The binder covers a surface of a bacterial ABM domain-containing protein where strands, a loop and helices meet. The strands and loop are largely nonpolar here, while the helices mix aromatic, polar and charged side chains.

Target sequence: MTIHLRLRVAAARRDEFLAFLRDAVPFYERPGGIRVRLLRDERDPETYIEVIEYASRDAYERDQQRVEHDLEMRARLQRWRALLEGPPVVEVYAEDERSVQPVVEGKS

Starting binder, 92 residues: HRRRRRVRRLIREIMELLEEMDRRAGGSLRPFKRIMKRMLRRAEHFFHHHHHHRDYENAVIAARVLLILYFAPDDDEQRRIKERIKELLEEL

Predicted structure:
Amino acid sequence: MTIHLRLRVAAARRDEFLAFLRDAVPFYERPGGIRVRLLRDERDPETYIEVIEYASRDAYERDQQRVEHDLEMRARLQRWRALLEGPPVVEVYAEDERSVQPVVEGKS
Amino acid sequence: HRRRRRVRRLIREIMELLEEMDRRAGGSLRPFKRIMKRMLRRAEHFFHHHHHHRDYENAVIAARVLLILYFAPDDDEQRRIKERIKELLEEL
């Protein structure tokens, strides 16, 4: 399961945002089964995507419990929100290899 | 039949709660409200047009993720509304 958080950060706050994530990402990934990456739009330098990859649905569900109840996570999310120019756009992608079936591409 | 009507009612109730929350906040939650409503409309569209519910489930998950990660209530009323929206999202 992969989640995209498409978000904006003002140019003046970029260095603070990057420093925040460098400190926070190890904490986000600590339970295991979670990988966090940051992408930047090359044409719009204020636009980023945080890519959150979960190894399983169970890893996602455990992280959701931590997001709701872990005091340190909630404190980090408060700082994260303060760095953003408004709410992120959220998209969820399933890791479903059936969408790329050899029969569709290889046989017709 | 009954599930389609229930899903529609739940989404409508969530949208009404989002409107009430933004109204009480003097319109300051409008960007959050707009994105939440967009995700819920996507969920409703997928539910009515797809029987496997994968796209529906992903749209509901996206709305839940936005609510939980981004929305920090400022007072007890906002907290109560957030918890009610969470409950309704879990019923979807």

The binder's third helix lies against target Pro88, Val90 and Val92 and the helical residues Tyr60, Val67, Glu68, Trp80 and Arg81. Its second helix reaches target Pro87.

All structures and effects described here are computed predictions, and no binding was measured. Each step mutates the parent sequence, the best design so far. Mutated residues belong to the binder, and the residues they contact belong to the target.

## Step 1: L69I and Y70W

In helix 3, Leu69 contacts target Leu5, Val67, Leu77 and Trp80, while Tyr70 lies against Arg81 and Gly86 through Pro88. With L69I and Y70W, predicted binding improves, and this variant becomes the parent sequence. Ile69 keeps Leu5 and Trp80, Trp70 adds Trp80 and Leu84, and both retain backbone hydrogen bonds to Arg81. The larger indole plausibly fills the space between helix and loop better, although neither mutation is tested alone.

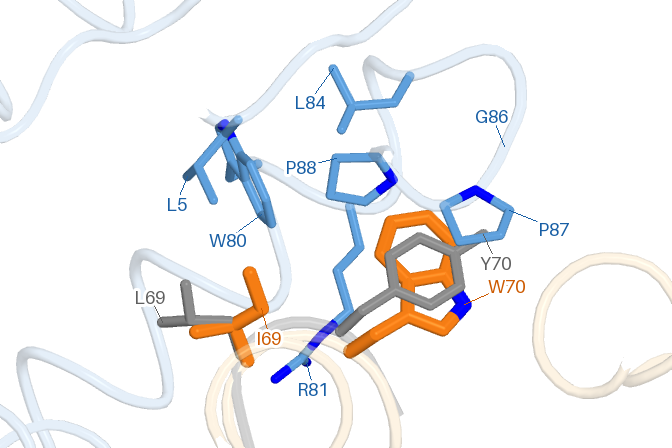
L69I and Y70W near target Leu5, Trp80, Arg81 and Leu84, with old side chains gray, new ones orange and target residues blue. In every panel, a dashed line is a polar contact in that particular model; the text follows the consensus of the predictions, so the two can differ.

## Step 2: R54H and A62D

Both sites are in helix 3, where Arg54 has no stable partner and Ala62 rests on target Val90. For predicted binding, the pair is very harmful. His54 remains unengaged. Asp62 adds a contact with Glu91 and a hydrogen bond to the Val92 backbone, but binder Asn58 loses Val92. Crowding a carboxylate against a nonpolar strand may cost more than the hydrogen bond returns.

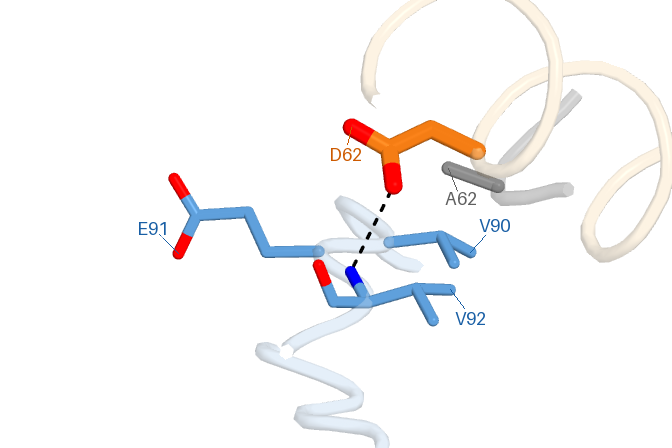
A62D beside target Val90, Glu91 and Val92.

## Step 3: L66S and I68R

Leu66, in helix 3, contacts target Pro88 and Val90, and Ile68 contacts Val67 and Glu68. The computed change in binding is negligible, so the parent sequence stays. Arg68 forms a hydrogen bond to Gln64 and a salt bridge to Glu68, while Ser66 only grazes Val90 and binder Trp70 loses Trp80. A polar gain may be offsetting lost packing.

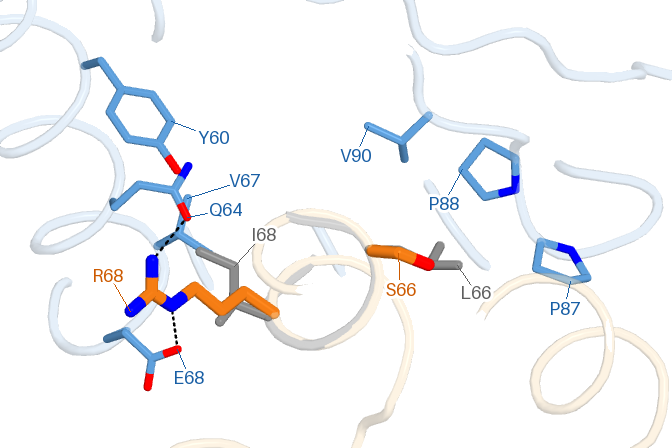
L66S and I68R with target Gln64, Glu68, Pro88 and Val90.

## Step 4: E44L and N58K

Glu44, in helix 2, makes no lasting target contact, and Asn58, in helix 3, lies on target Val92. Relative to the parent sequence, predicted binding persists essentially unchanged. Leu44 also stays clear of the target, and Lys58 keeps the Val92 contact, presumably through its aliphatic stem.

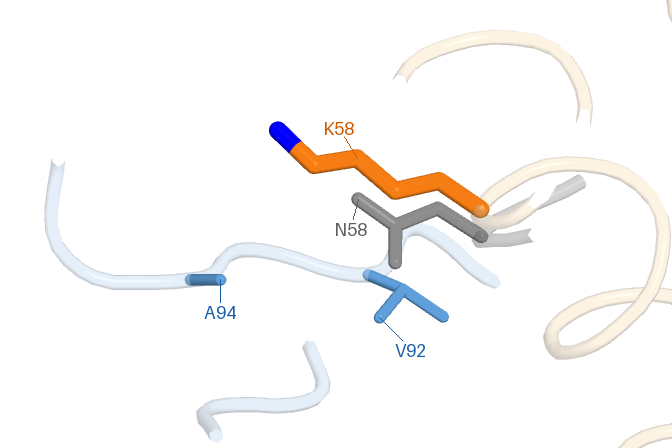
N58K near target Val92 and Ala94.

## Step 5: N58K and A72E

The Asn58 mutation beside target Val92 now accompanies one at Ala72, a loop residue that brushes Arg81. Once both are introduced, the modelled interaction remains about as strong. Lys58 again contacts Val92, and Glu72 forms salt bridges with Arg74 and Arg81. These ion pairs may be too exposed to water to add much.

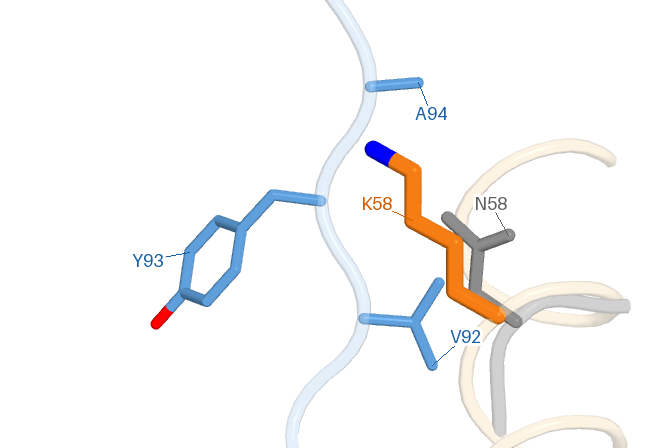
N58K near target Val92, Tyr93 and Ala94.

## Step 6: F32L and I61V

Phe32, in helix 2, only skims target Pro87, while Ile61, in helix 3, contacts Tyr60 and Val92. Predicted affinity shows no real departure from the parent sequence. Leu32 is similarly peripheral, and Val61 keeps Val92 but loses Tyr60. Smaller hydrophobic residues appear tolerable at these sites.

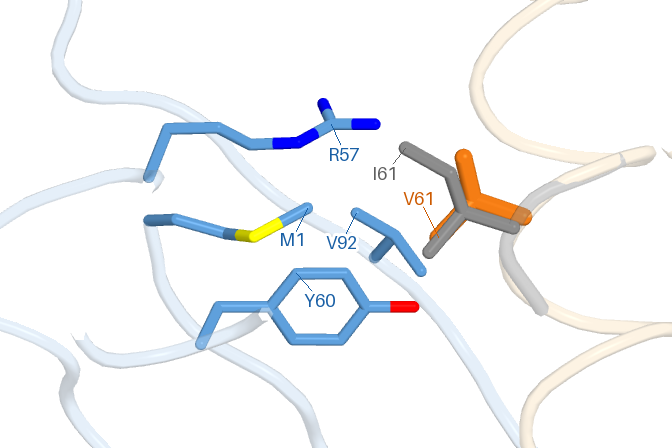
I61V with target Tyr60 and Val92.

## Step 7: F32Y and R38Q

In helix 2, Phe32 and Arg38 make marginal contacts with target Pro87 and Val89, respectively. With these mutations, predicted binding suffers. Tyr32 still skims Pro87, and Gln38 has no stable partner. Such small contact changes do not explain the decline.

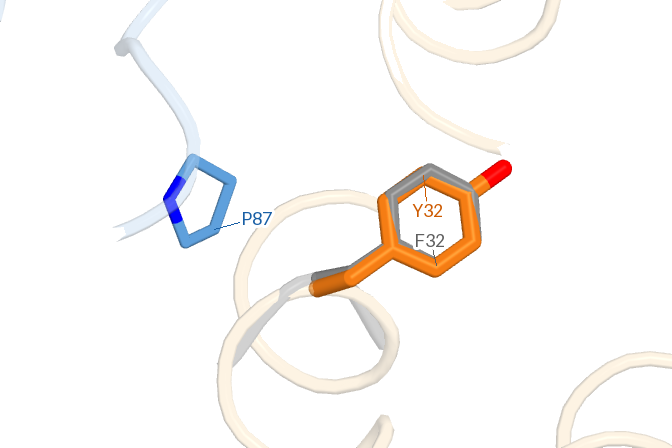
F32Y beside target Pro87.

## Step 8: P31E and F32K

Pro31 rests against target Pro87, with Phe32 at the edge of that contact. The pair is predicted to be severely harmful to binding. The binder cannot be placed reliably, so no new contacts can be assigned. Two charged side chains may suit this nonpolar spot poorly, or may disturb helix 2 itself.

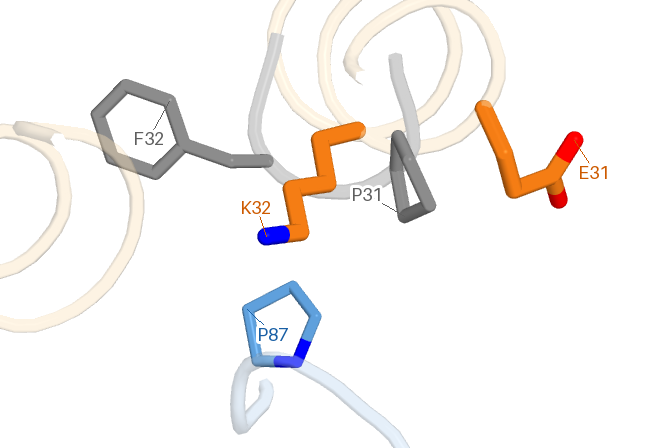
P31E and F32K near target Pro87, with the variant superimposed on the parent's pose.

## Step 9: R54W and A62I

Arg54 lacks a steady partner, and Ala62 sits on target Val90. The computed change in binding is a large decrease. Trp54 finds no partner either, Ile62 contacts both Val90 and Val92, and the binder shifts on the target. Since isoleucine is nonpolar, this result and step 2 suggest that size matters at position 62, although both steps also alter position 54.

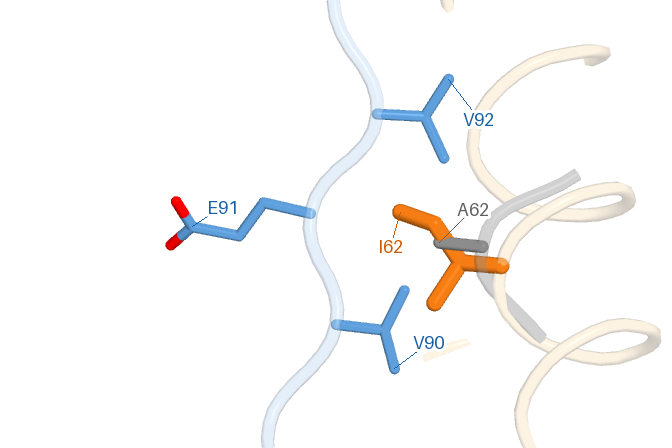
A62I against target Val90, Glu91 and Val92.

## Step 10: P31N and L66M

Pro31 contacts target Pro87, and Leu66 covers Pro88 and Val90. Relative to the parent sequence, predicted binding deteriorates. Asn31 keeps Pro87, and Met66 adds Pro87 to the leucine's partners, so lost contacts are not the explanation. Replacing rigid proline with a polar residue, or leucine with a more flexible one, could be responsible.

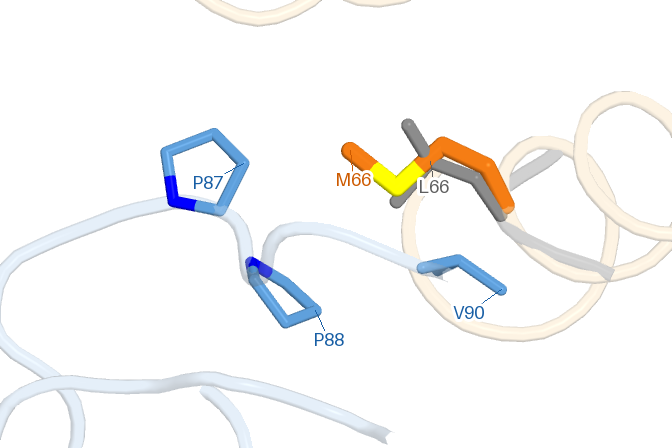
L66M with target Pro87, Pro88 and Val90.

## Step 11: R38W and W70N

Arg38 grazes target Val89, while Trp70 contacts Trp80, Arg81, Leu84 and Gly86 through Pro88. Once these mutations are introduced, the modelled interaction weakens sharply. Trp38 remains marginal, and Asn70 retains only a faint contact with Arg81. Loss of the broad aromatic surface at position 70 is the likeliest cause.

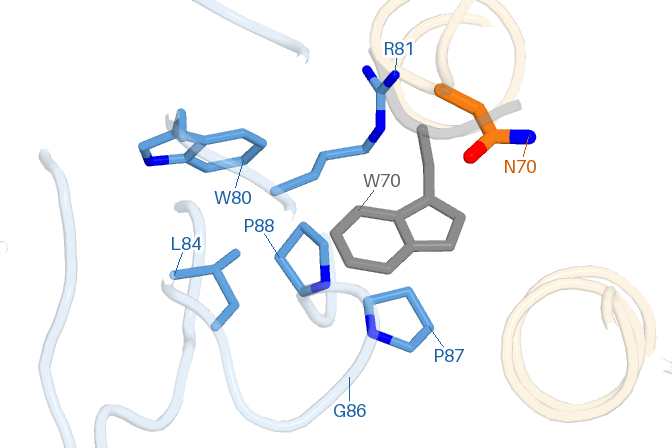
W70N among target Trp80, Arg81, Leu84 and Pro87.

## Step 12: R64K and K86P

In the parent sequence, Arg64 of helix 3 lightly touches target Gln64, and Lys86 of helix 4 forms a salt bridge with target Glu68. Predicted affinity declines steeply. No reliable binding arrangement emerges. Proline cannot make the salt bridge and tends to break helices, which makes it a likelier cause than the conservative R64K.

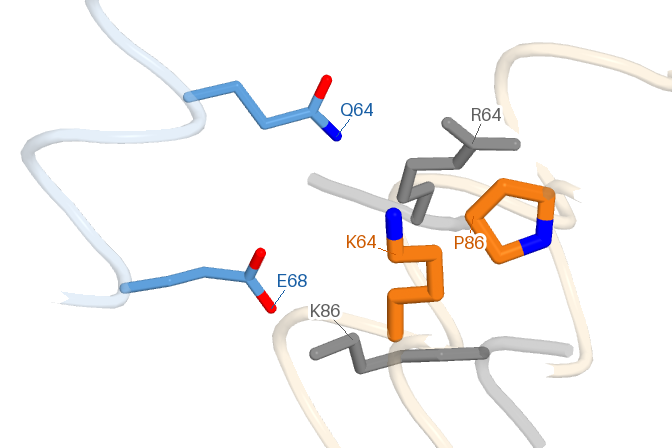
R64K and K86P near target Gln64 and Glu68, with the variant superimposed on the parent's pose.

## Step 13: L66T and I68Y

Leu66 lies on target Pro88 and Val90, and Ile68 on Val67 and Glu68. With this pair, predicted binding is poorer. Thr66 scarcely reaches Val90, and Tyr68 contacts Gln64 and Glu68 without the polar bonds that arginine makes. Packing is lost much as in step 3, here apparently without compensation.

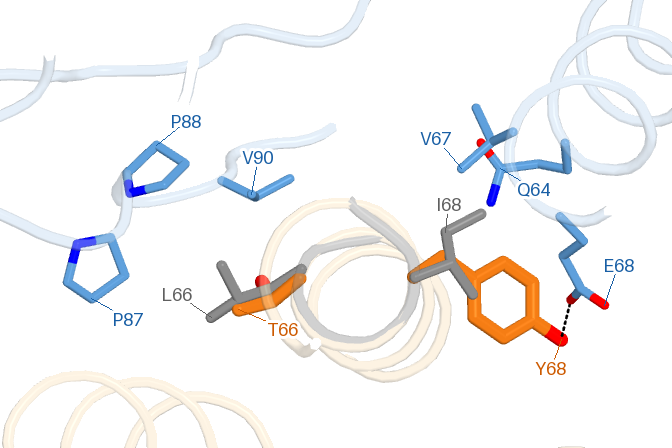
L66T and I68Y with target Gln64, Glu68, Pro88 and Val90.

## Step 14: A62F and K86R

Ala62 contacts target Val90, and Lys86 pairs with Glu68. For predicted binding, the combination is strongly detrimental. Phe62 contacts Val89 and Val90, while Arg86 loses the salt bridge. Either could contribute, but Asp, Ile and Phe at position 62 all accompany large losses, consistent with little room there.

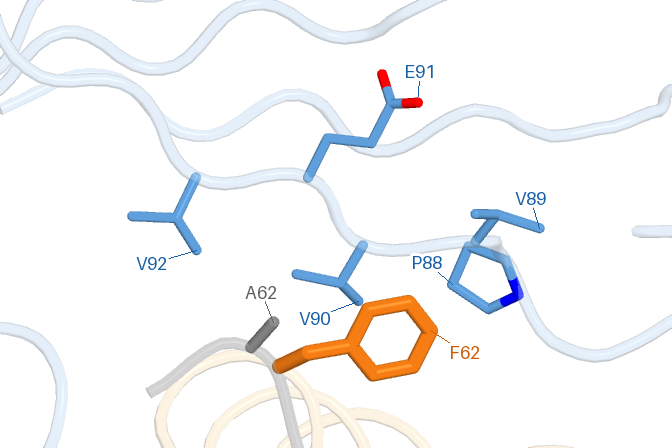
A62F against target Val89, Val90 and Val92.

## Step 15: I35A and R54Q

Ile35, in helix 2, contacts target Pro87, and Arg54 has no regular partner. The computed change in binding is minimal. Ala35 nearly loses Pro87, Gln54 stays unengaged, and binder Asn58 gains a hydrogen bond to the target Val92 backbone. Tolerance of Gln54 further implicates position 62 in steps 2 and 9.

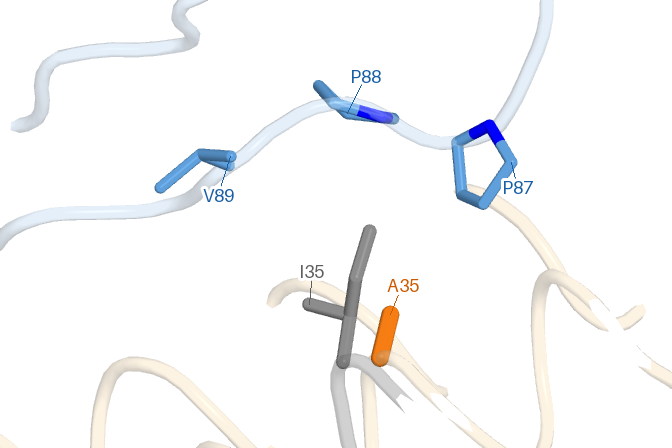
I35A near target Pro87, Pro88 and Val89.

## Step 16: M39T and I68R

Met39, in helix 2, only brushes target Val90 in the parent sequence, and Ile68 contacts Val67 and Glu68. Relative to that sequence, predicted binding improves, and both mutations are kept. Thr39 makes no stable contact, while binder Ile35 gains Val89. Arg68 again hydrogen bonds to Gln64 and pairs with Glu68, this time with binder Leu66 intact. Its fit to this polar, acidic patch probably helps, although M39T may also contribute.

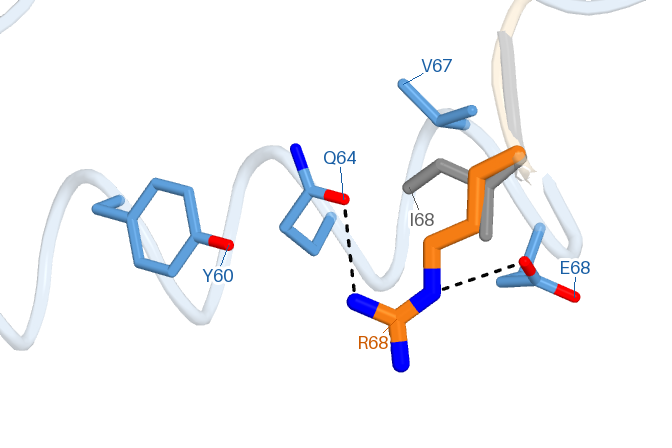
I68R with target Tyr60, Gln64, Val67 and Glu68.

## The resulting design

The best design comes from step 16 and carries M39T, I68R, L69I and Y70W. Its predicted binding is far better than that of the starting binder, and its interface is modelled with confidence.

Final sequence: HRRRRRVRRLIREIMELLEEMDRRAGGSLRPFKRIMKRTLRRAEHFFHHHHHHRDYENAVIAARVLLRIWFAPDDDEQRRIKERIKELLEEL

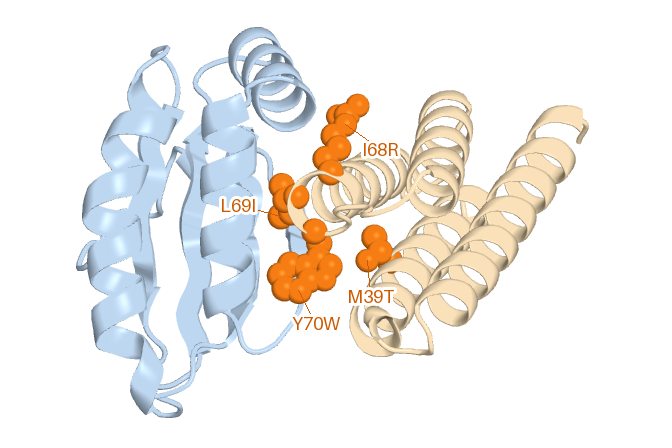
The final complex, with the target pale blue, the binder pale orange and side chains that differ from the start as orange spheres.

## What the predictions favor

Binder helix 3 carries most of the interface. The predictions favor a large aromatic residue at position 70, between target Trp80, Arg81 and the Leu84 to Pro88 loop, with an aliphatic neighbor at 69 against Leu5 and Trp80. Along the target strand, they favor a small Ala62 and a hydrophobic Leu66 on Val90, flanked by nonpolar residues at binder positions 61 and 65. Target Gln64 and Glu68 suit binder Arg68, with binder Lys86 supplying another salt bridge to Glu68. Binder Pro31 is best retained against target Pro87.

The changes to avoid are larger or charged residues at binder position 62, a small polar residue at 70, charges at 31 and 32, and proline in helix 4. Shortening Leu66 also appears costly. Extra contacts alone do not ensure better predicted binding, and because every step pairs two mutations, these individual preferences remain inferences.